Fitting a helical minibinder to an AraC/XylS-type protein

A tyrosine on one of the target's helices offered both an aromatic ring to lean against and a hydroxyl for hydrogen bonding. Around it lay charged side chains and a loop carrying a methionine. The target was an HTH araC/xylS-type domain-containing protein, and the binder was a 64-residue, three-helix minibinder. The structures and binding effects described here may be plausible, but all were computed and none measured.

Target sequence: METILYIKNMVCDRCKMAVSQTLQQLALHPLNVELGEVRIEETIDDRQRETLRRRLEALGFELLDDKKQQTIEQIKAAIIKLIRYTDGDSHMNLSDYLADRLHSDYSLLSKLFSEVTGLTIERYYIMQRIERVKELIRYDQQSLTEIAHQMNYSSVAYLSSQFKSVTGMTPTQFKNLKENTRKNLDQV

Starting binder: PNFEDQKDYLEVLLTEIRIAARKGDEERLERLEKKLKAFLKMAKKNFSPEQFEEFLQLTKEELQ

Co-folded model of the target and the binder:
């Protein structure tokens, strides 16, 4: 059974390495170490958790308590739901949406999120919107114009610019790469 | 669409309704209330009575 830990101030690759080494020294097996989030194979009891907390604190990291961890999970889940379940006619501000859903000041949510993940909520939102665009391109049932409309982008040009900013390539380049990869897999 | 996906859609819609109401955006609120009515009509047609009652309960709770 997996355990998910949120660790404040774990914002760089060297930080990931330090946290992973600390887990291994405590005989815990990291499955995934991402900025702010660590998955381990084990469940841990309160004594193990306190030992981990102290070791991380000595290195300048903070293991989030259950309430703060739940808040981060709720922010991420709310963002994914917003992206998936609004249509092109929706004009809801991200900050208004999150403040309403989590019953909390946006400034407090934003501060916690950036301290844990190293990303602004707005940057995380953009990254998740682009992940949704990739998914829609992969299904290949909509034109880029239709995707831009569904995702409430002002234009295909704006969508392409943001897509390139995140991925390093245009949506058309991404689509052509996926088609070539698919053909090669069919041959193998 | 499955029942859980439609519950998530309804949650987002109800959130947008609350925000529009809080801001006094009457034109947006009118559009959103039409969307809610259309959703409930579709849900009554396509889901079991028990599932439809869950949608009604969620609507009541989120908009009180």
């Amino acid at each position: 059974m997996e355990t998910i830990l949120y660790i404040k101030n774990m914002v760089c690759d060297r930080c990931k390495m330090a946290v992973s080494q600390t887990l291994q020294q405590l005989a815990l097996h990291p499955l995934n170490v991402e900025l702010g989030e660590v998955r381990i194979e084990e469940t841990i009891d309160d004594r193990q958790r306190e030992t981990l907390r102290r070791r991380l604190e000595a290195l300048g990291f903070e293991l989030l308590d259950d309430k703060k961890q739940q808040t981060i999970e709720q922010i991420k889940a709310a963002i994914i739901k917003l992206i998936r379940y609004t249509d092109g006619d929706s004009h809801m501000n991200l900050s208004d949406y999150l403040a309403d859903r989590l019953h909390s000041d946006y400034s407090l949510l934003s501060k916690l999120f950036s301290e844990v993940t190293g990303l602004t909520i707005e940057r995380y939102y953009i990254m998740q919107r682009i992940e949704r665009v990739k998914e829609l391109i992969r299904y290949d049932q909509q034109s880029l114009t239709e995707i831009a409309h569904q995702m409430n982008y002002s234009s295909v040009a704006y969508l392409s610019s943001q897509f390139k900013s995140v991925t390093g390539m245009t949506p058309t380049q991404f689509k052509n790469l996926k088609e070539n990869t698919r053909k090669n897999l069919d041959q193998v | 669409p499955n029942f859980e996906d439609q519950k998530d859609y309804l949650e987002v819609l109800l959130t947008e309704i609350r925000i529009a109401a809080r801001k006094g955006d009457e034109e947006r609120l009118e559009r959103l209330e039409k969307k809610l009515k259309a959703f409930l009509k579709m849900a009554k047609k396509n889901f079991s009575p028990e599932q439809f009652e869950e949608f009604l309960q969620l609507t009541k709770e989120e908009l009180q």

The binder's first helix made most of the starting interface. Its D5, D8 and V12 met that tyrosine, Y85, while its T15 and I19 covered target M92, D96, Y97, D100 and R101, flanked by salt bridges. Each trial edited the best design so far, called the reference, and was compared with it. Edits always refer to binder positions.

Trial 1, E16F/E26F/R28K, was predicted to be harmless but no better, so the reference stayed. Binder F16 traded a hydrogen bond to target S90 for packing against L82, Y85 and Y97, while binder F26 made no lasting contact and K28 only grazed the loop. Elsewhere, polar links to target Y85 and D87 disappeared, which may have cancelled the gain in hydrophobic contact.

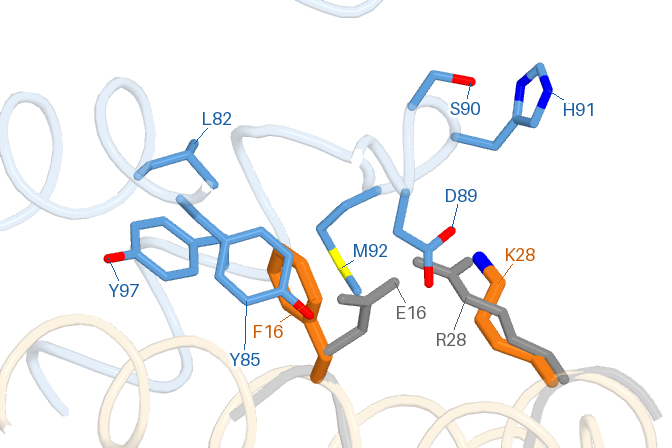
E16F and R28K near target L82, Y85, S90, H91 and Y97, with old side chains gray, new ones orange and target residues blue. The close-ups each come from a single predicted structure, whose polar contacts are dashed; the discussion ignores those that don't recur across predictions.

Trial 2, R22K/R28G/K35Y, ranked far lower. The original side chains had paired with target D100 and D87 and rested on H91, and the variant could not be placed reliably. Tyrosine cannot replace lysine's charge opposite target D87, and glycine tends to loosen a helix, so either might have contributed.

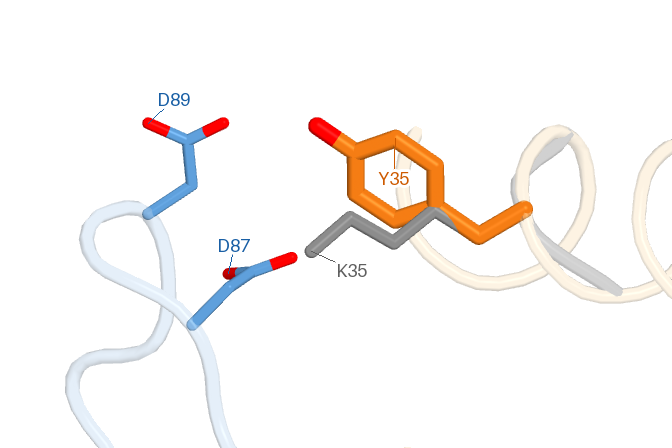
K35Y beside target D87 and D89, with the variant overlaid on the earlier pose.

In trial 3, D5L/E11G/E16I was predicted to impair binding severely. It removed three carboxylates that had hydrogen-bonded to target Y85 and S90 and formed salt bridges with K81 and R101. None of the new side chains can make such bonds, which may be why no convincing complex emerged.

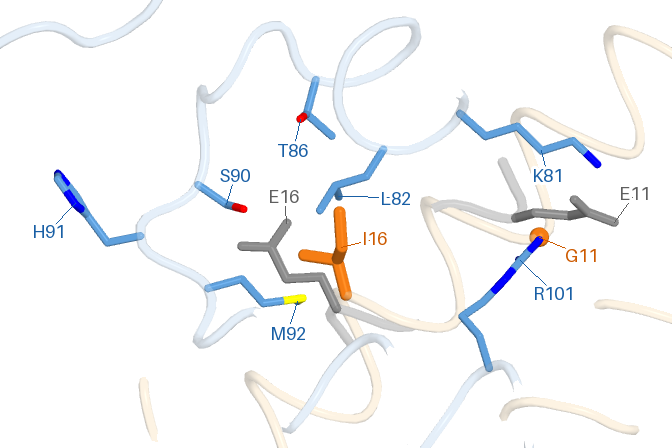
E16I and E11G with target K81, S90, M92 and R101.

Trial 4 introduced E11L/R28E/K35L, and the variant was predicted to bind more weakly. The binder sat differently: its L11 lay against target I80 and K81, its L35 reached target E2 and R39, and its E28 brushed target N32. Both leucines replaced salt-bridging residues, suggesting that those charges had helped orient the binder.

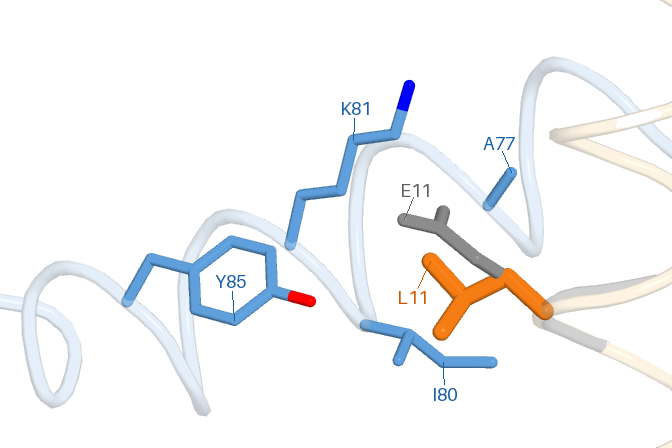
E11L near target A77, I80, K81 and Y85, with the earlier binder overlaid on the variant's pose.

Trial 5, D8Y/R22K/E54A, was predicted to improve binding and became the reference. Binder position 8 gave up its salt bridge to target K81 but now set an aromatic ring against K81 and Y85. Binder K22 kept the pairing with target D100, and A54 had no stable partner. A broad ring suits both a lysine's hydrocarbon stem and another tyrosine, so D8Y is the likeliest contributor, though it was never tested alone. The gain came despite binder E11 losing its salt bridge to target R101.

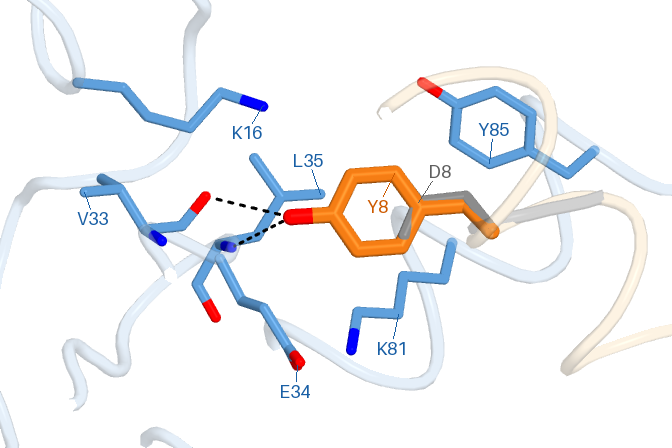
D8Y with target K16, E34, K81 and Y85, with the earlier binder overlaid on the variant's pose.

Trial 6, E11V/E16Q/I19F, was expected to hurt badly, and it gave no dependable binding geometry. Valine removed the charge facing target K81, and glutamine neutralized the side chain bonded to target S90 and the H91 backbone. Phenylalanine may also have been too bulky for isoleucine's place among target M92, D96 and D100.

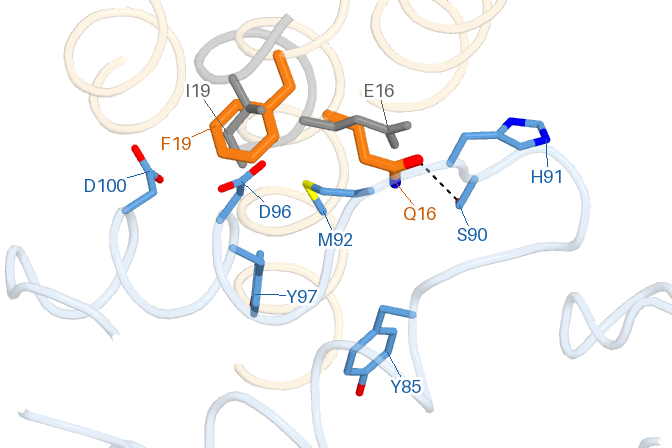
I19F and E16Q with target S90, H91, M92, D96 and D100.

With Y9M/V12F/K35N, trial 7 ranked far lower. The binder shifted, and its position 12, formerly against target Y85, now lay among L82, M92, Y97 and nearby loop residues. Binder M9 and N35 both met target Y85, and the salt bridge from position 35 to target D87 was gone. The large ring found plenty to touch, but apparently in a poorer overall arrangement.

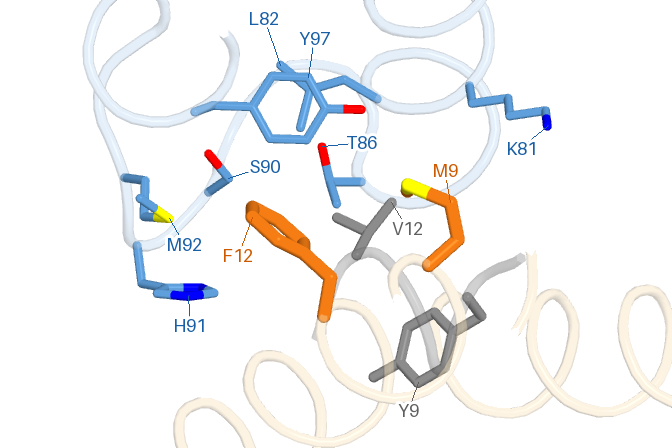
V12F and Y9M with target K81, L82, T86, M92 and Y97.

Trial 8, D5M/Y8D/R18Y, was predicted to be very harmful, leaving the binder's placement uncertain. It took a hydrogen bond and an aromatic neighbor from target Y85, and a salt bridge from target D100. The starting binder had docked with D8, so that reversal alone seems unlikely to explain the whole loss.

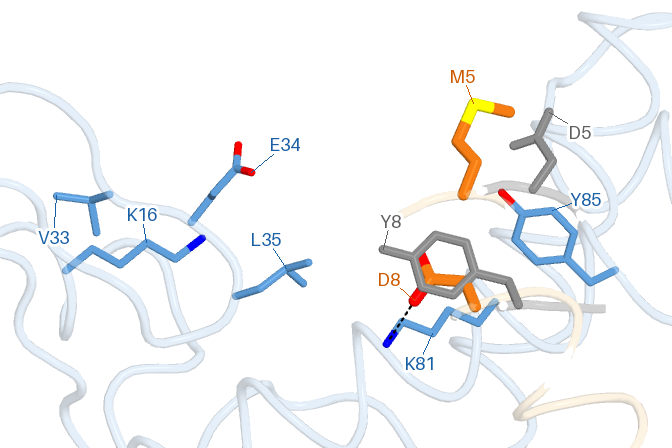
Y8D and D5M near target K16, E34, K81 and Y85.

In trial 9, the K7S/E16H/E62R variant was predicted to bind far more weakly, with no trustworthy pose. Binder K7 had lacked a regular partner, but E62 on the third helix had paired with target R101, where arginine would bring like charges together. Histidine may also have failed to reproduce glutamate's bonds to target S90 and H91.

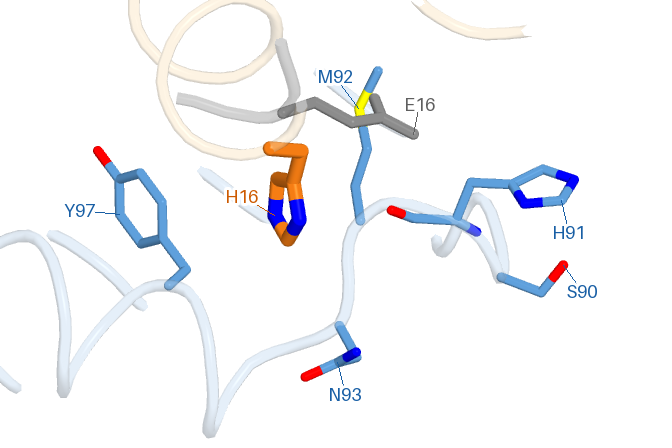
E16H beside target S90, H91, M92, N93 and Y97.

Trial 10, V12F/T15Y/E16T, ranked far below the reference and yielded no clear docking. Binder V12 had touched target Y85, and binder T15 had nestled against target Y97, D100 and R101. Two large rings may have overfilled this close approach, while threonine at binder position 16 was perhaps too short to reach target S90.

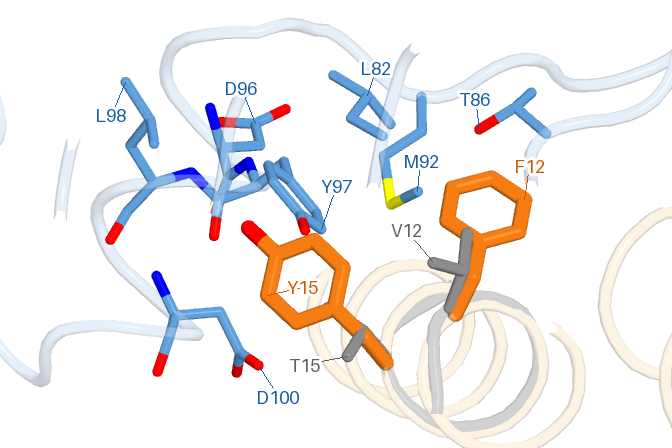
V12F and T15Y with target L82, M92, Y97 and D100, with the variant overlaid on the earlier pose.

Trial 11, Y8N/Y9L/V12F, was expected to hurt greatly. All three original residues had bordered target Y85, although binder Y9 only skimmed it, and the new contacts could not be assigned reliably. Every variant carrying V12F had now fallen sharply, which suggests a size limit there, though other edits always came with it.

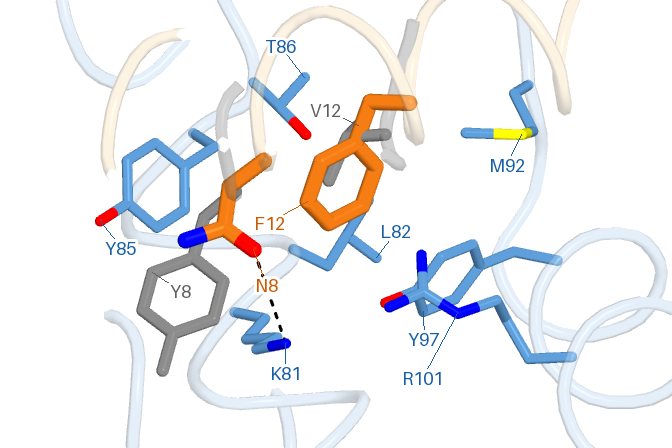
V12F and Y8N with target K81, L82, Y85 and T86.

For trial 12, K7Y/E11Y/R28H was predicted to impair binding. Binder Y7 stayed out of contact, and H28 rested on target H91 as arginine had. The clearest change was at binder position 11, where tyrosine lay along target K81 and R101 and hydrogen-bonded to R101. Those contacts apparently did not repay the lost salt bridge to target K81.

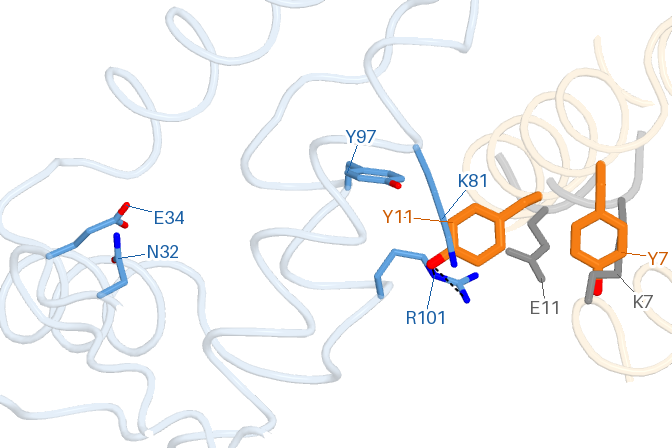
E11Y and K7Y with target N32, E34, K81 and R101.

Trial 13, E4Q/E16K/R28E, ranked about level with the reference and was not kept. Despite its reversed charge, the binder's new lysine still hydrogen-bonded to target S90 and touched M92, adding a bond to T86. Reach may therefore matter more than charge here. Binder Q4 only brushed target E34, and binder position 28 lost touch with target H91.

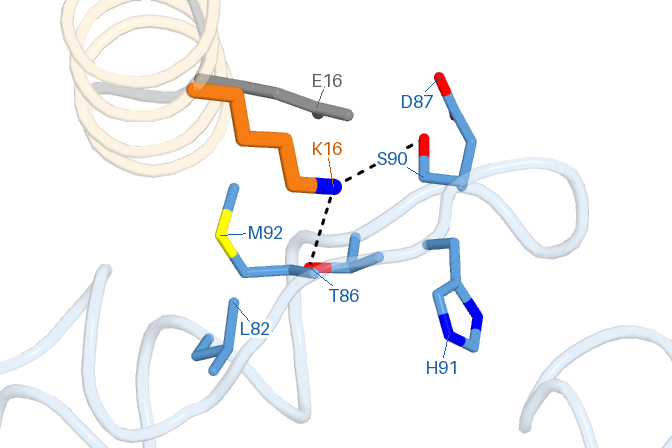
E16K among target T86, D87, S90, H91 and M92.

Trial 14, Y9R/E26K/L58Q, was predicted to bind more tightly and became the reference. Binder R9 settled against target Y85, which the tyrosine had only skimmed, and arginine's flat, charged tip is well suited to an aromatic ring. Binder E11 also regained its salt bridge to target R101, and V12 reached target T86. Neither K26 nor Q58 of the binder held a target contact, but indirect effects from them cannot be excluded.

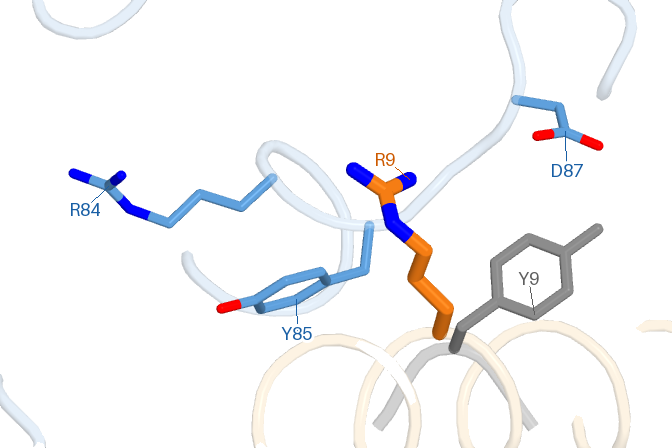
Y9R beside target R84, Y85 and D87.

In trial 15, E4Q/I19V/R28E was predicted to be harmless, with no gain, and the reference stood. The smaller valine kept isoleucine's contacts with target M92, D96 and D100. Binder position 4 lost a salt bridge to target K16, perhaps offset by a hydrogen bond from binder E28 to target H91 and a salt bridge from binder R31 to target D89.

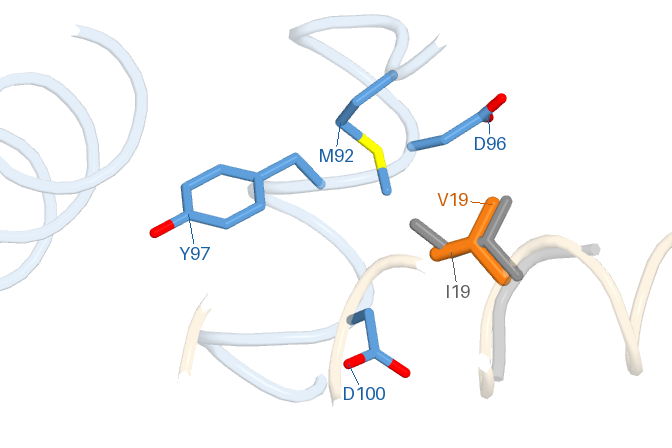
I19V with target M92, D96, Y97 and D100.

The best design overall came from trial 14. It carried D8Y/Y9R/R22K/E26K/E54A/L58Q, ranked far higher than the start and had a confidently predicted interface.

Final binder: PNFEDQKYRLEVLLTEIRIAAKKGDKERLERLEKKLKAFLKMAKKNFSPEQFEAFLQQTKEELQ

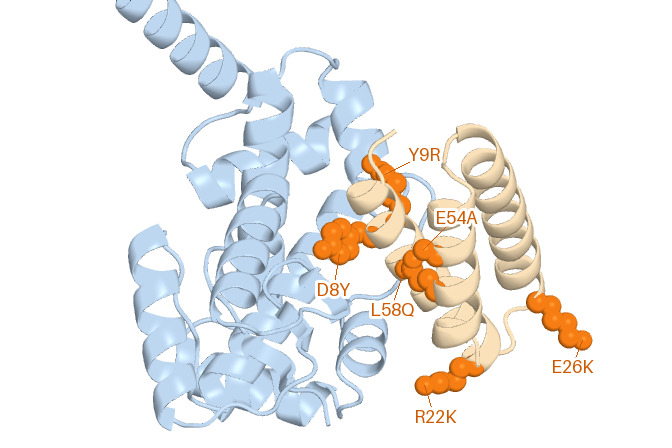
The whole final complex, with the target pale blue, the binder pale orange and side chains that differ from the start as orange spheres.

The predictions favor a binder whose first helix surrounds target Y85, with a hydrogen-bonding aspartate at position 5, an aromatic ring at 8, an arginine at 9 and a compact valine at 12. Further along, they favor a small threonine at binder position 15 against target Y97 and R101, and isoleucine or valine at 19 against target M92. Binder position 16 accommodated glutamate, lysine or phenylalanine, all of which reached target M92.

Around that core, the predictions favor matched charges: binder E11 with target K81 and R101, binder E62 with target R101, binder R18 and K23 with target D100 and D96, and binder K35 with target D87 and D89. They argue against bulky rings at binder positions 12, 15 and 19, and against giving up the charge at 11 or 35, since every variant that did so ranked lower. Because the edits came in groups, each of these preferences remains an inference.